The binder covers a mixed surface on a haloacid dehalogenase from Actinomycetota: a glycine-rich loop next to an arginine, a helical face carrying both charged and nonpolar side chains, and a basic loop. All structures and binding effects here are computed, and none of these binders has been made or assayed.

Target sequence: MTTNKRALILDFDGTIIDTESPAYESTARIWTDYGVEFPTDWWLKGMGTDRKSTWVQELENRLGGVIDQDSVMGERQRIKNQLTEEQPVLPGVIELLDAAEQRGIATAIGSSSPHSWVDHHLKRVGLYERFSYVVCRDDVGGVSKPAPDVFLRALELLKVEAGSAAVVEDSPNGLKAALAAGIRTVVVPNPLVESLNFSGAFARYKSLDVLPAGELLDLVFGELN

Starting minibinder, 80 residues: MLEAVEALSPEQQEELLASIRRIRIEAERLYATPEGAEDPVITLFLNRMDDIDDVMPGVGLDELAEAAEASARYLERLAR

In silico complex, binder last:
């Protein structure tokens, strides 16, 4: 009578699709358009820690004059959207979803991004229908990671206990959110944040394709024991 | 806006944050429609909110004040 239902909950940004490279490149292009050298160290320092200013405010500060921030932000977003449309599914993701299906493991998304972003790109790459549930920021009252809300909501919808689930994440805040939900978590860090602290992760890999997907699932769910 | 936010109690700050989150969620719903995706009032607001998230993923008073100001400008533009 006790269900053996298991679940794999995947982050979206940086886990399914690389959305960080488009964010970096779109911003850098705007800075080049203004003739200001893009401060790569400043940008990278802000990944995983607080910045003192938004990127558009930082551009304005370095120009020494007022700019139309709304217009600049709109142009940057247009470029970011175009670049993100070009991003393929990250290595090993499809194999992992296939292996989960073969094992009867339910899959879901738990994202701090809105449905408008996540659903669009999942549909674009043909993966939207692969997930039993897609849980986004708008499903949990706008609460973002590191709060566990999206992962707790995914567990509730899937009707799976935290101890029978696993999370795949790429970020420290995502790991914190999953651990706060009581879910063992495999991290595949974005190369830009590879040096950050991922304490508490069940396992850490450079990519989901570094080992056969079935072996990864057997390890995280303890099937080989 | 920062001075106004600093004058709020912690409970009032939480209520303000919850209100801002609801405004953002509704804007995200509108953006999901073809008309909303092309509406510069909606897209500018959502872009501003994303930029604020990128800088200050936790909630500090400066972040709350910037989000509150962005939300107020958005609501004013909608009323026109």
């Amino acid at each position: 009578m006790t269900t053996n239902k298991r679940a794999l909950i995947l982050d979206f940004d940086g886990t399914i699709i690389d959305t960080e490279s488009p964010a970096y490149e779109s911003t850098a292009r705007i800075w080049t358009d203004y003739g200001v050298e893009f401060p790569t160290d400043w940008w990278l320092k802000g990944m995983g820690t607080d910045r003192k200013s938004t990127w558009v405010q930082e551009l304005e500060n370095r120009l020494g004059g007022v700019i139309d921030q709304d217009s600049v932000m709109g142009e940057r977003q247009r470029i970011k959207n175009q670049l993100t449309e070009e991003q393929p599914v990250l290595p090993g993701v499809i194999e992992l979803l296939d292996a989960a299906e073969q094992r009867g493991i339910a899959t879901a998304i738990g994202s701090s991004s809105p449905h408008s972003w996540v659903d669009h790109h999942l549909k674009r790459v043909g993966l939207y229908e692969r997930f039993s549930y897609v849980v986004c920021r708008d499903d949990v009252g706008g609460v973002s990671k590191p709060a566990p809300d999206v992962f707790l909501r995914a567990l509730e919808l899937l009707k799976v206990e935290a101890g029978s689930a696993a999370v795949v994440e790429d970020s420290p805040n995502g790991l914190k959110a999953a651990l706060a939900a009581g879910i063992r978590t495999v991290v595949v860090p974005n190369p830009l944040v590879e040096s950050l602290n991922f304490s508490g992760a069940f396992a850490r890999y450079k990519s989901l394709d570094v080992l056969p997907a079935g072996e990864l699932l057997d390890l995280v769910f303890g099937e080989l024991n | 806006m920062l001075e106004a936010v600093e004058a709020l109690s912690p409970e009032q700050q939480e209520e303000l944050l919850a209100s801002i989150r609801r405004i953002r969620i509704e804007a995200e719903r509108l953006y999901a429609t073809p008309e909303g995706a092309e509406d510069p009032v909606i897209t500018l607001f959502l872009n501003r909110m994303d930029d604020i998230d990128d800088v200050m993923p936790g909630v500090g008073l400066d972040e709350l004040a910037e989000a509150a100001e962005a939300s107020a400008r958005y609501l004013e533009r909608l009323a026109r």

At the start, binder helix 2 lies against target Arg137 and the Gly141 to Val143 loop, while helix 4 reaches from target Asp70 and Gln77 to Arg51. Each variant is built on the best design so far, the incumbent, and compared with it.

## Variant 1

Binder glutamate 28 goes to aspartate, and proline 57 to glycine. Glu28, in helix 2, touches target Pro114 and pairs with Arg137, but sits near Asp138; Pro57, in a loop, grazes target Asn173. Predicted affinity is higher, and both substitutions stay. Asp28 keeps both contacts without the close approach to target Asp138, so reduced repulsion may contribute, though neither substitution is tested alone.

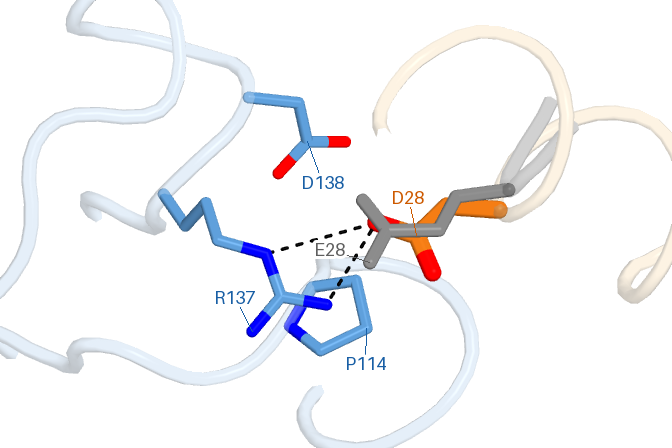
Glutamate 28 (gray) to aspartate (orange), with target Pro114, Arg137 and Asp138 in blue. In every panel, a dashed line is a polar contact in that particular model; the discussion ignores those that don't recur across predictions.

## Variant 2

Isoleucine 25 to leucine alters a helix 2 residue resting on target Asp138, Gly141 and Gly142. The modelled interface improves, making this the incumbent. Leu25 trades target Asp138 for Arg137 and the binder shifts, costing helix 4 its contacts with target Trp55, Gln69 and Met73. Leucine's shape may fit better against the glycines' exposed backbone.

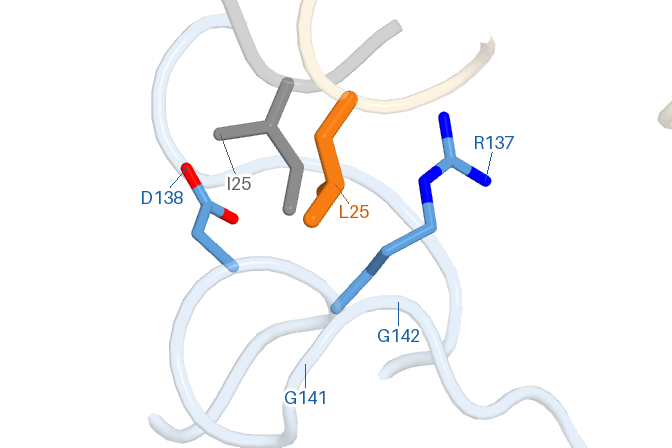
Isoleucine 25 to leucine, with target Arg137, Asp138, Gly141 and Gly142.

## Variant 3

Next is leucine 25 to proline, at the same contact with target Arg137 and the glycines. Predicted affinity is far lower, so leucine stays. No reliable binding arrangement emerges, plausibly because proline, lacking a backbone NH, disrupts helix 2.

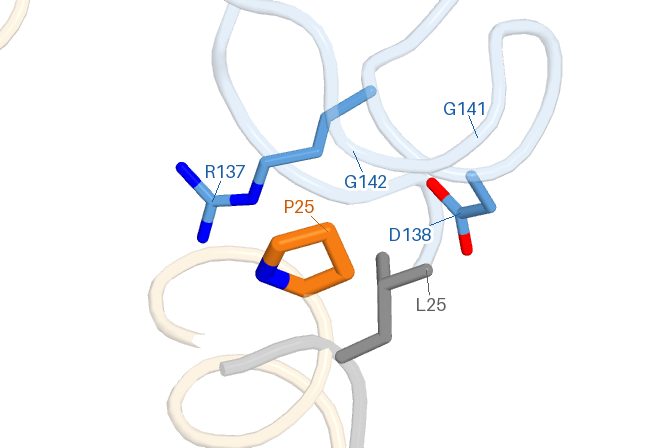
Leucine 25 to proline, overlaid on the earlier pose, with target Arg137, Asp138, Gly141 and Gly142.

## Variant 4

Helix 4 takes asparagine 47 to alanine and valine 55 to glutamate. Asn47 only brushes target Met73, Arg76 and Gln77, as Val55 does Gly46, Gly48 and Thr49. The pair is kept, with higher predicted affinity.

Ala47 rests against target Gln77. Glu55 lies against target Thr54, forms a salt bridge with Arg51 and hydrogen-bonds to the Trp55 backbone. Binder Asp51 also gains bonds to target Trp55 and Arg76. Charge pairing and a closer helix fit could both contribute.

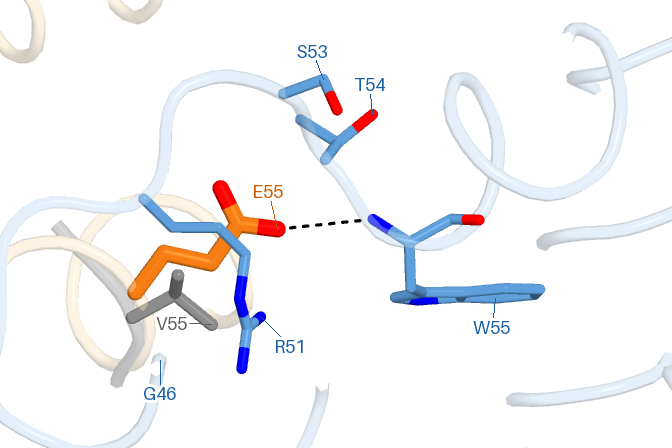
Valine 55 to glutamate, the old binder overlaid on the new pose, with target Gly46, Arg51, Ser53, Thr54 and Trp55.

## Variant 5

Tyrosine 31 to tryptophan comes with aspartate 54 to proline; the old residues skim target Ser116 and Gly48, respectively. The modelled interface deteriorates, and neither is kept. Trp31 reaches target Ser116 and Trp117, but Pro54 has no steady partner, the binder moves, and its Glu55 loses target Arg51. Proline may distort helix 4.

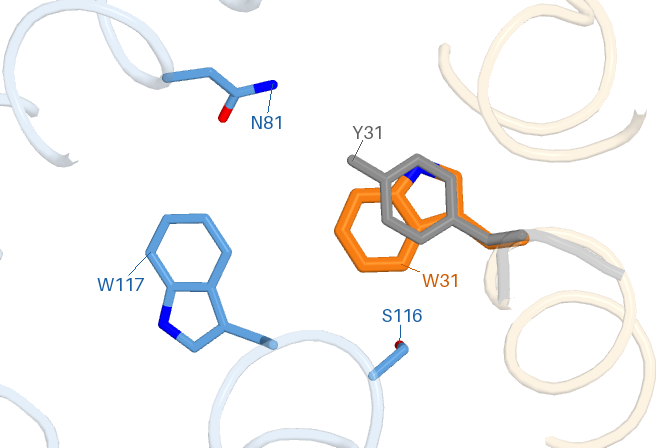
Tyrosine 31 to tryptophan, with target Asn81, Ser116 and Trp117.

## Variant 6

Here the substitutions are glycine 57 to glutamate and, in helix 5, glutamate 66 to glutamine. Gly57 lightly touches target Pro146 and Asn173, and Glu66 grazes target Thr54. Predicted affinity is higher, and both carry forward.

Glu57 hydrogen-bonds to target Asn173, including its backbone, while Gln66 just reaches target Lys52. Binder Met56 settles onto target Ser53 and Thr54, and binder Leu44 onto target Met73. Replacing a flexible glycine may steady the loop, but the credit cannot be divided.

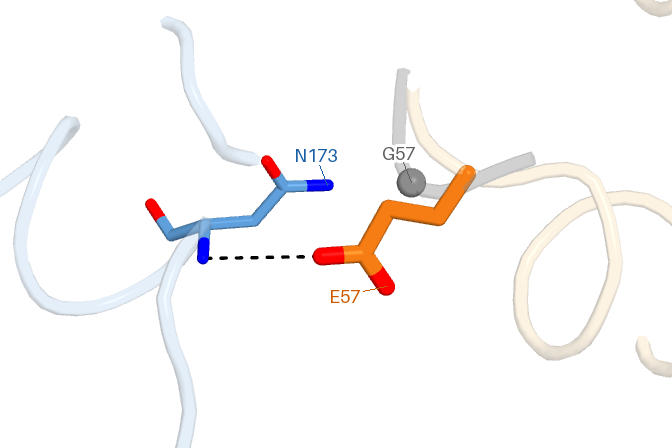
Glycine 57 to glutamate, with target Asn173.

## Variant 7

This variant combines arginine 24 to glutamine with leucine 44 to phenylalanine. Arg24 leans on target Arg137 despite their like charges, and Leu44, in helix 4, sits on target Asp70 and Met73. The modelled interface deteriorates sharply, and the incumbent stands. The binder cannot be placed with confidence, so contacts cannot tell us which substitution is responsible.

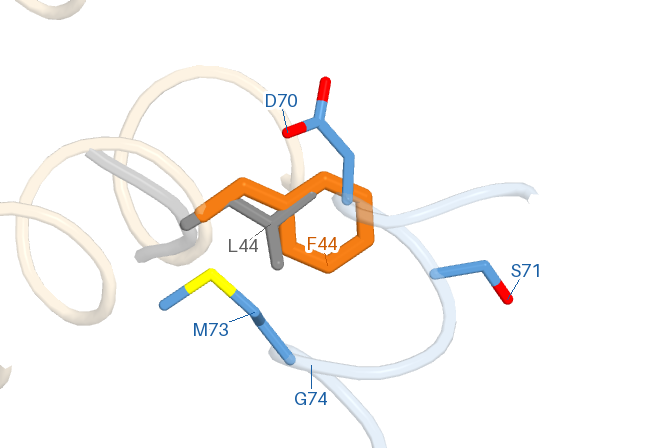
Leucine 44 to phenylalanine, with target Asp70, Ser71, Met73 and Gly74.

## Variant 8

Leucine 25 goes to arginine and methionine 56 to glutamate. Leu25 covers target Arg137 and the glycines, while Met56 lies along target Lys52, Ser53 and Thr54. With predicted affinity much lower, both are dropped. No dependable pose results. Both substitutions put charge where nonpolar side chains fit, and Arg25 might also repel target Arg137.

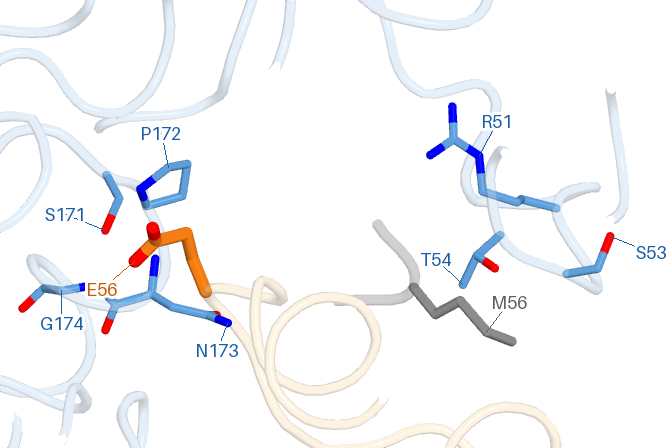
Methionine 56 to glutamate, overlaid on the earlier pose, with target residues including Arg51, Ser53, Thr54 and Asn173.

## Variant 9

In helix 4, aspartate 51 goes to leucine and isoleucine 52 to histidine. Asp51 touches target Thr54, hydrogen-bonds to Trp55 and pairs with Arg76; Ile52 scarcely reaches target Thr54. The modelled interface deteriorates badly, so neither stays.

Leu51 contacts target Thr54, Trp55 and Met73 but cannot make the polar bonds, and His52 finds no steady partner. Losing those bonds, along with some binder Met56 packing, probably outweighs new salt bridges to target Arg137 and Lys176.

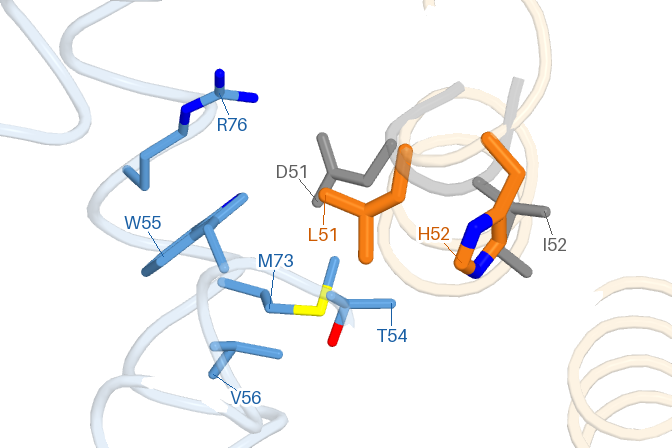
Aspartate 51 to leucine and isoleucine 52 to histidine, with target Thr54, Trp55, Val56, Met73 and Arg76.

## Variant 10

Aspartate 28 to tyrosine is paired with glutamate 57 to serine. Asp28 touches target Pro114 and bridges to Arg137, and Glu57 bonds to target Asn173. Predicted affinity is lower, leaving the incumbent in place. Tyr28 touches the same partners without the salt bridge, while Ser57 hydrogen-bonds to target Thr49 and Asn173. The missing charge pair is a likely, though unisolated, cause.

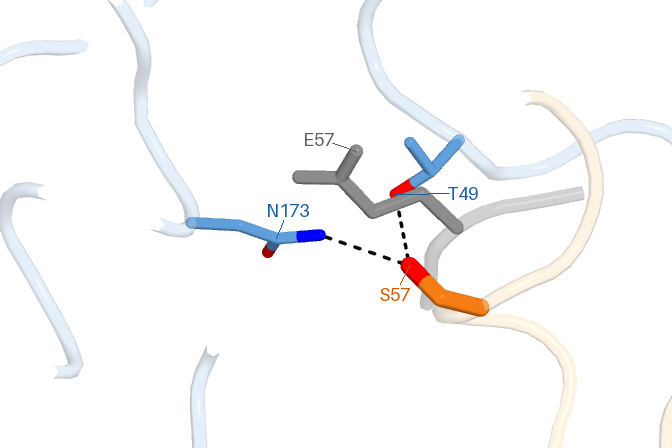
Glutamate 57 to serine, with target Thr49 and Asn173.

## Variant 11

Helix 2 takes leucine 25 to alanine and alanine 32 to glutamate. Leu25 rests on target Arg137, Gly141 and Gly142, while Ala32 brushes target Ser116. The pair gives far lower predicted affinity and is discarded. There is no trustworthy pose to inspect. Alanine may be too short to cover the glycines, though Glu32 could also contribute.

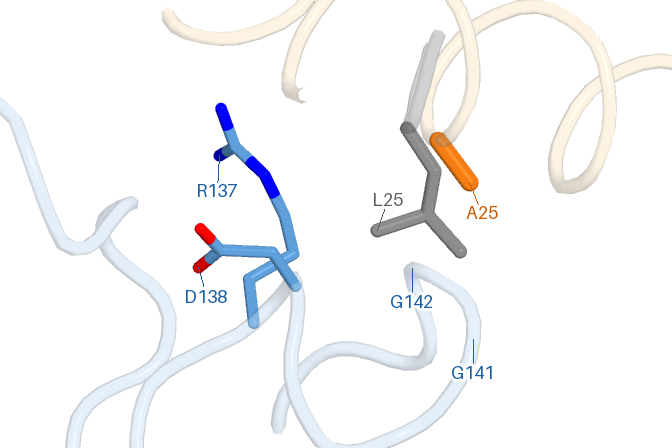
Leucine 25 to alanine, with target Arg137, Asp138, Gly141 and Gly142.

## Variant 12

Leucine 44 to phenylalanine now comes alone, at the contact with target Asp70 and Met73. The modelled interface deteriorates severely, and leucine remains. Phe44 meets target Asp70, Ser71 and Gly74, leaving Met73, and binder Met56 loses target Ser53 and Thr54. The ring seems to fit poorly. That could suffice to explain variant 7, leaving the effect of binder Gln24 unknown.

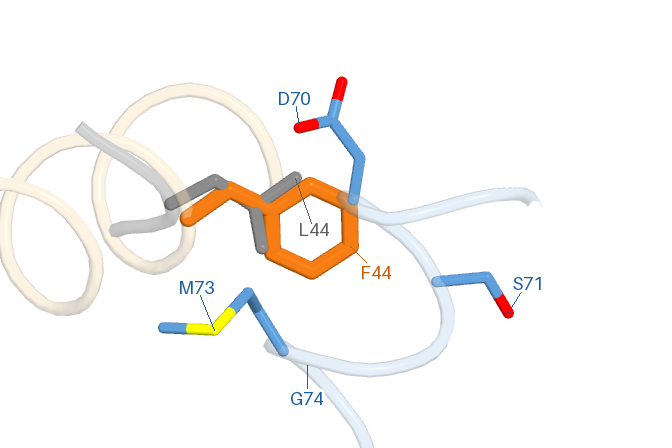
Leucine 44 to phenylalanine, with target Asp70, Ser71, Met73 and Gly74.

## Variant 13

Glutamate 57 to proline changes the loop residue that hydrogen-bonds to target Asn173. Predicted affinity is about the same, and the incumbent keeps Glu57. Pro57 hardly touches target Asn173, so those bonds appear dispensable, or proline's rigidity offsets their loss.

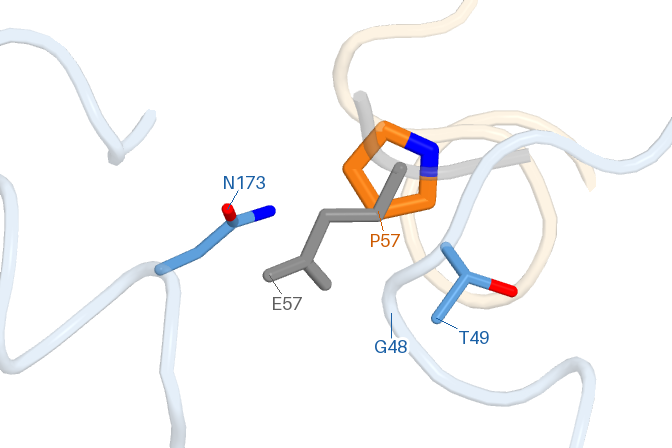
Glutamate 57 to proline, with target Gly48, Thr49 and Asn173.

## Variant 14

Alanine 47 goes to tryptophan and aspartate 62 to glutamine. Ala47 sits against target Gln77, and Asp62, in helix 5, pairs with target Lys52. Predicted affinity is much lower, so neither carries forward. Trp47 touches target Gly74 and Gln77, Gln62 makes no lasting contact, and other binder contacts with target Thr54, Gln69 and Asp70 disappear. Both crowding at helix 4 and the lost Lys52 pairing are plausible causes.

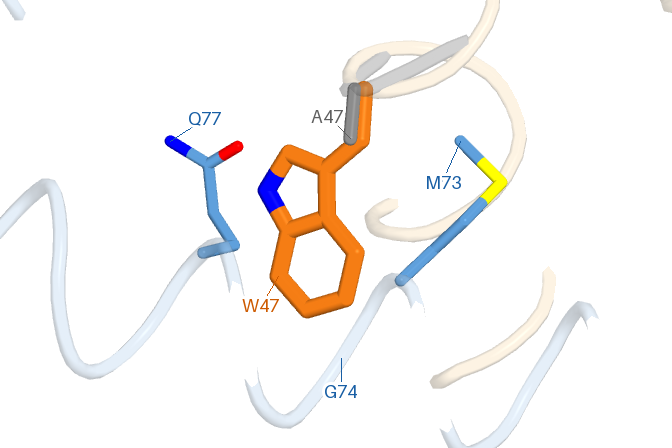
Alanine 47 to tryptophan, with target Met73, Gly74 and Gln77.

## Variant 15

Glutamine 66 to lysine replaces a residue that grazes target Lys52. The modelled interface deteriorates, so glutamine stays. Lys66 hydrogen-bonds to that lysine's backbone, but binder Asp51 loses target Thr54, and binder Glu55 loses target Trp55. Positive charge beside this basic loop may unsettle the neighbouring contacts.

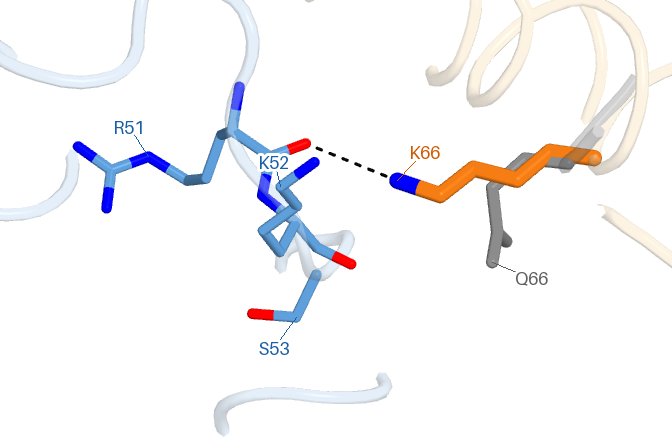
Glutamine 66 to lysine, with target Arg51, Lys52 and Ser53.

## What the target wants

The best design is variant 6: MLEAVEALSPEQQEELLASIRRIRLEADRLYATPEGAEDPVITLFLARMDDIDDEMEGVGLDELAQAAEASARYLERLAR

It differs from the start by Leu25, Asp28, Ala47, Glu55, Glu57 and Gln66. Its predicted affinity is far higher, and its interface is modelled with confidence.

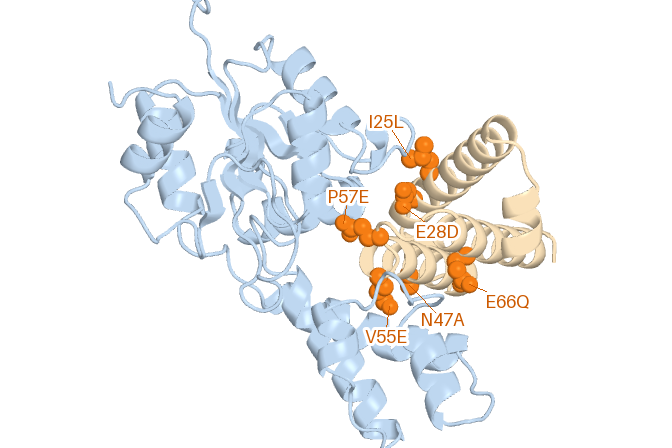
The final complex, with the target pale blue, the binder pale orange and side chains that differ from the start as orange spheres.

The predictions favor leucine at binder position 25, over the target's glycine loop, and at 44, against target Asp70 and Met73. Single substitutions support both choices.

Paired substitutions give less certain support for acids at binder positions 28, 51, 55 and 62, facing target Arg137, Arg76, Arg51 and Lys52, respectively. They also point to a small residue at binder position 47, and to methionine at 56 along the target's basic loop. Binder position 57 accepts glutamate or proline. Binder Arg21 covers target Gly142 and Val143, and binder Arg48 and Arg77 pair with target Asp70, but these three are never varied.

The predictions disfavor proline within the contacting helices, large aromatics at 44 and probably 47, lysine at 66, and variants that trade an acid's salt bridge for nonpolar contact.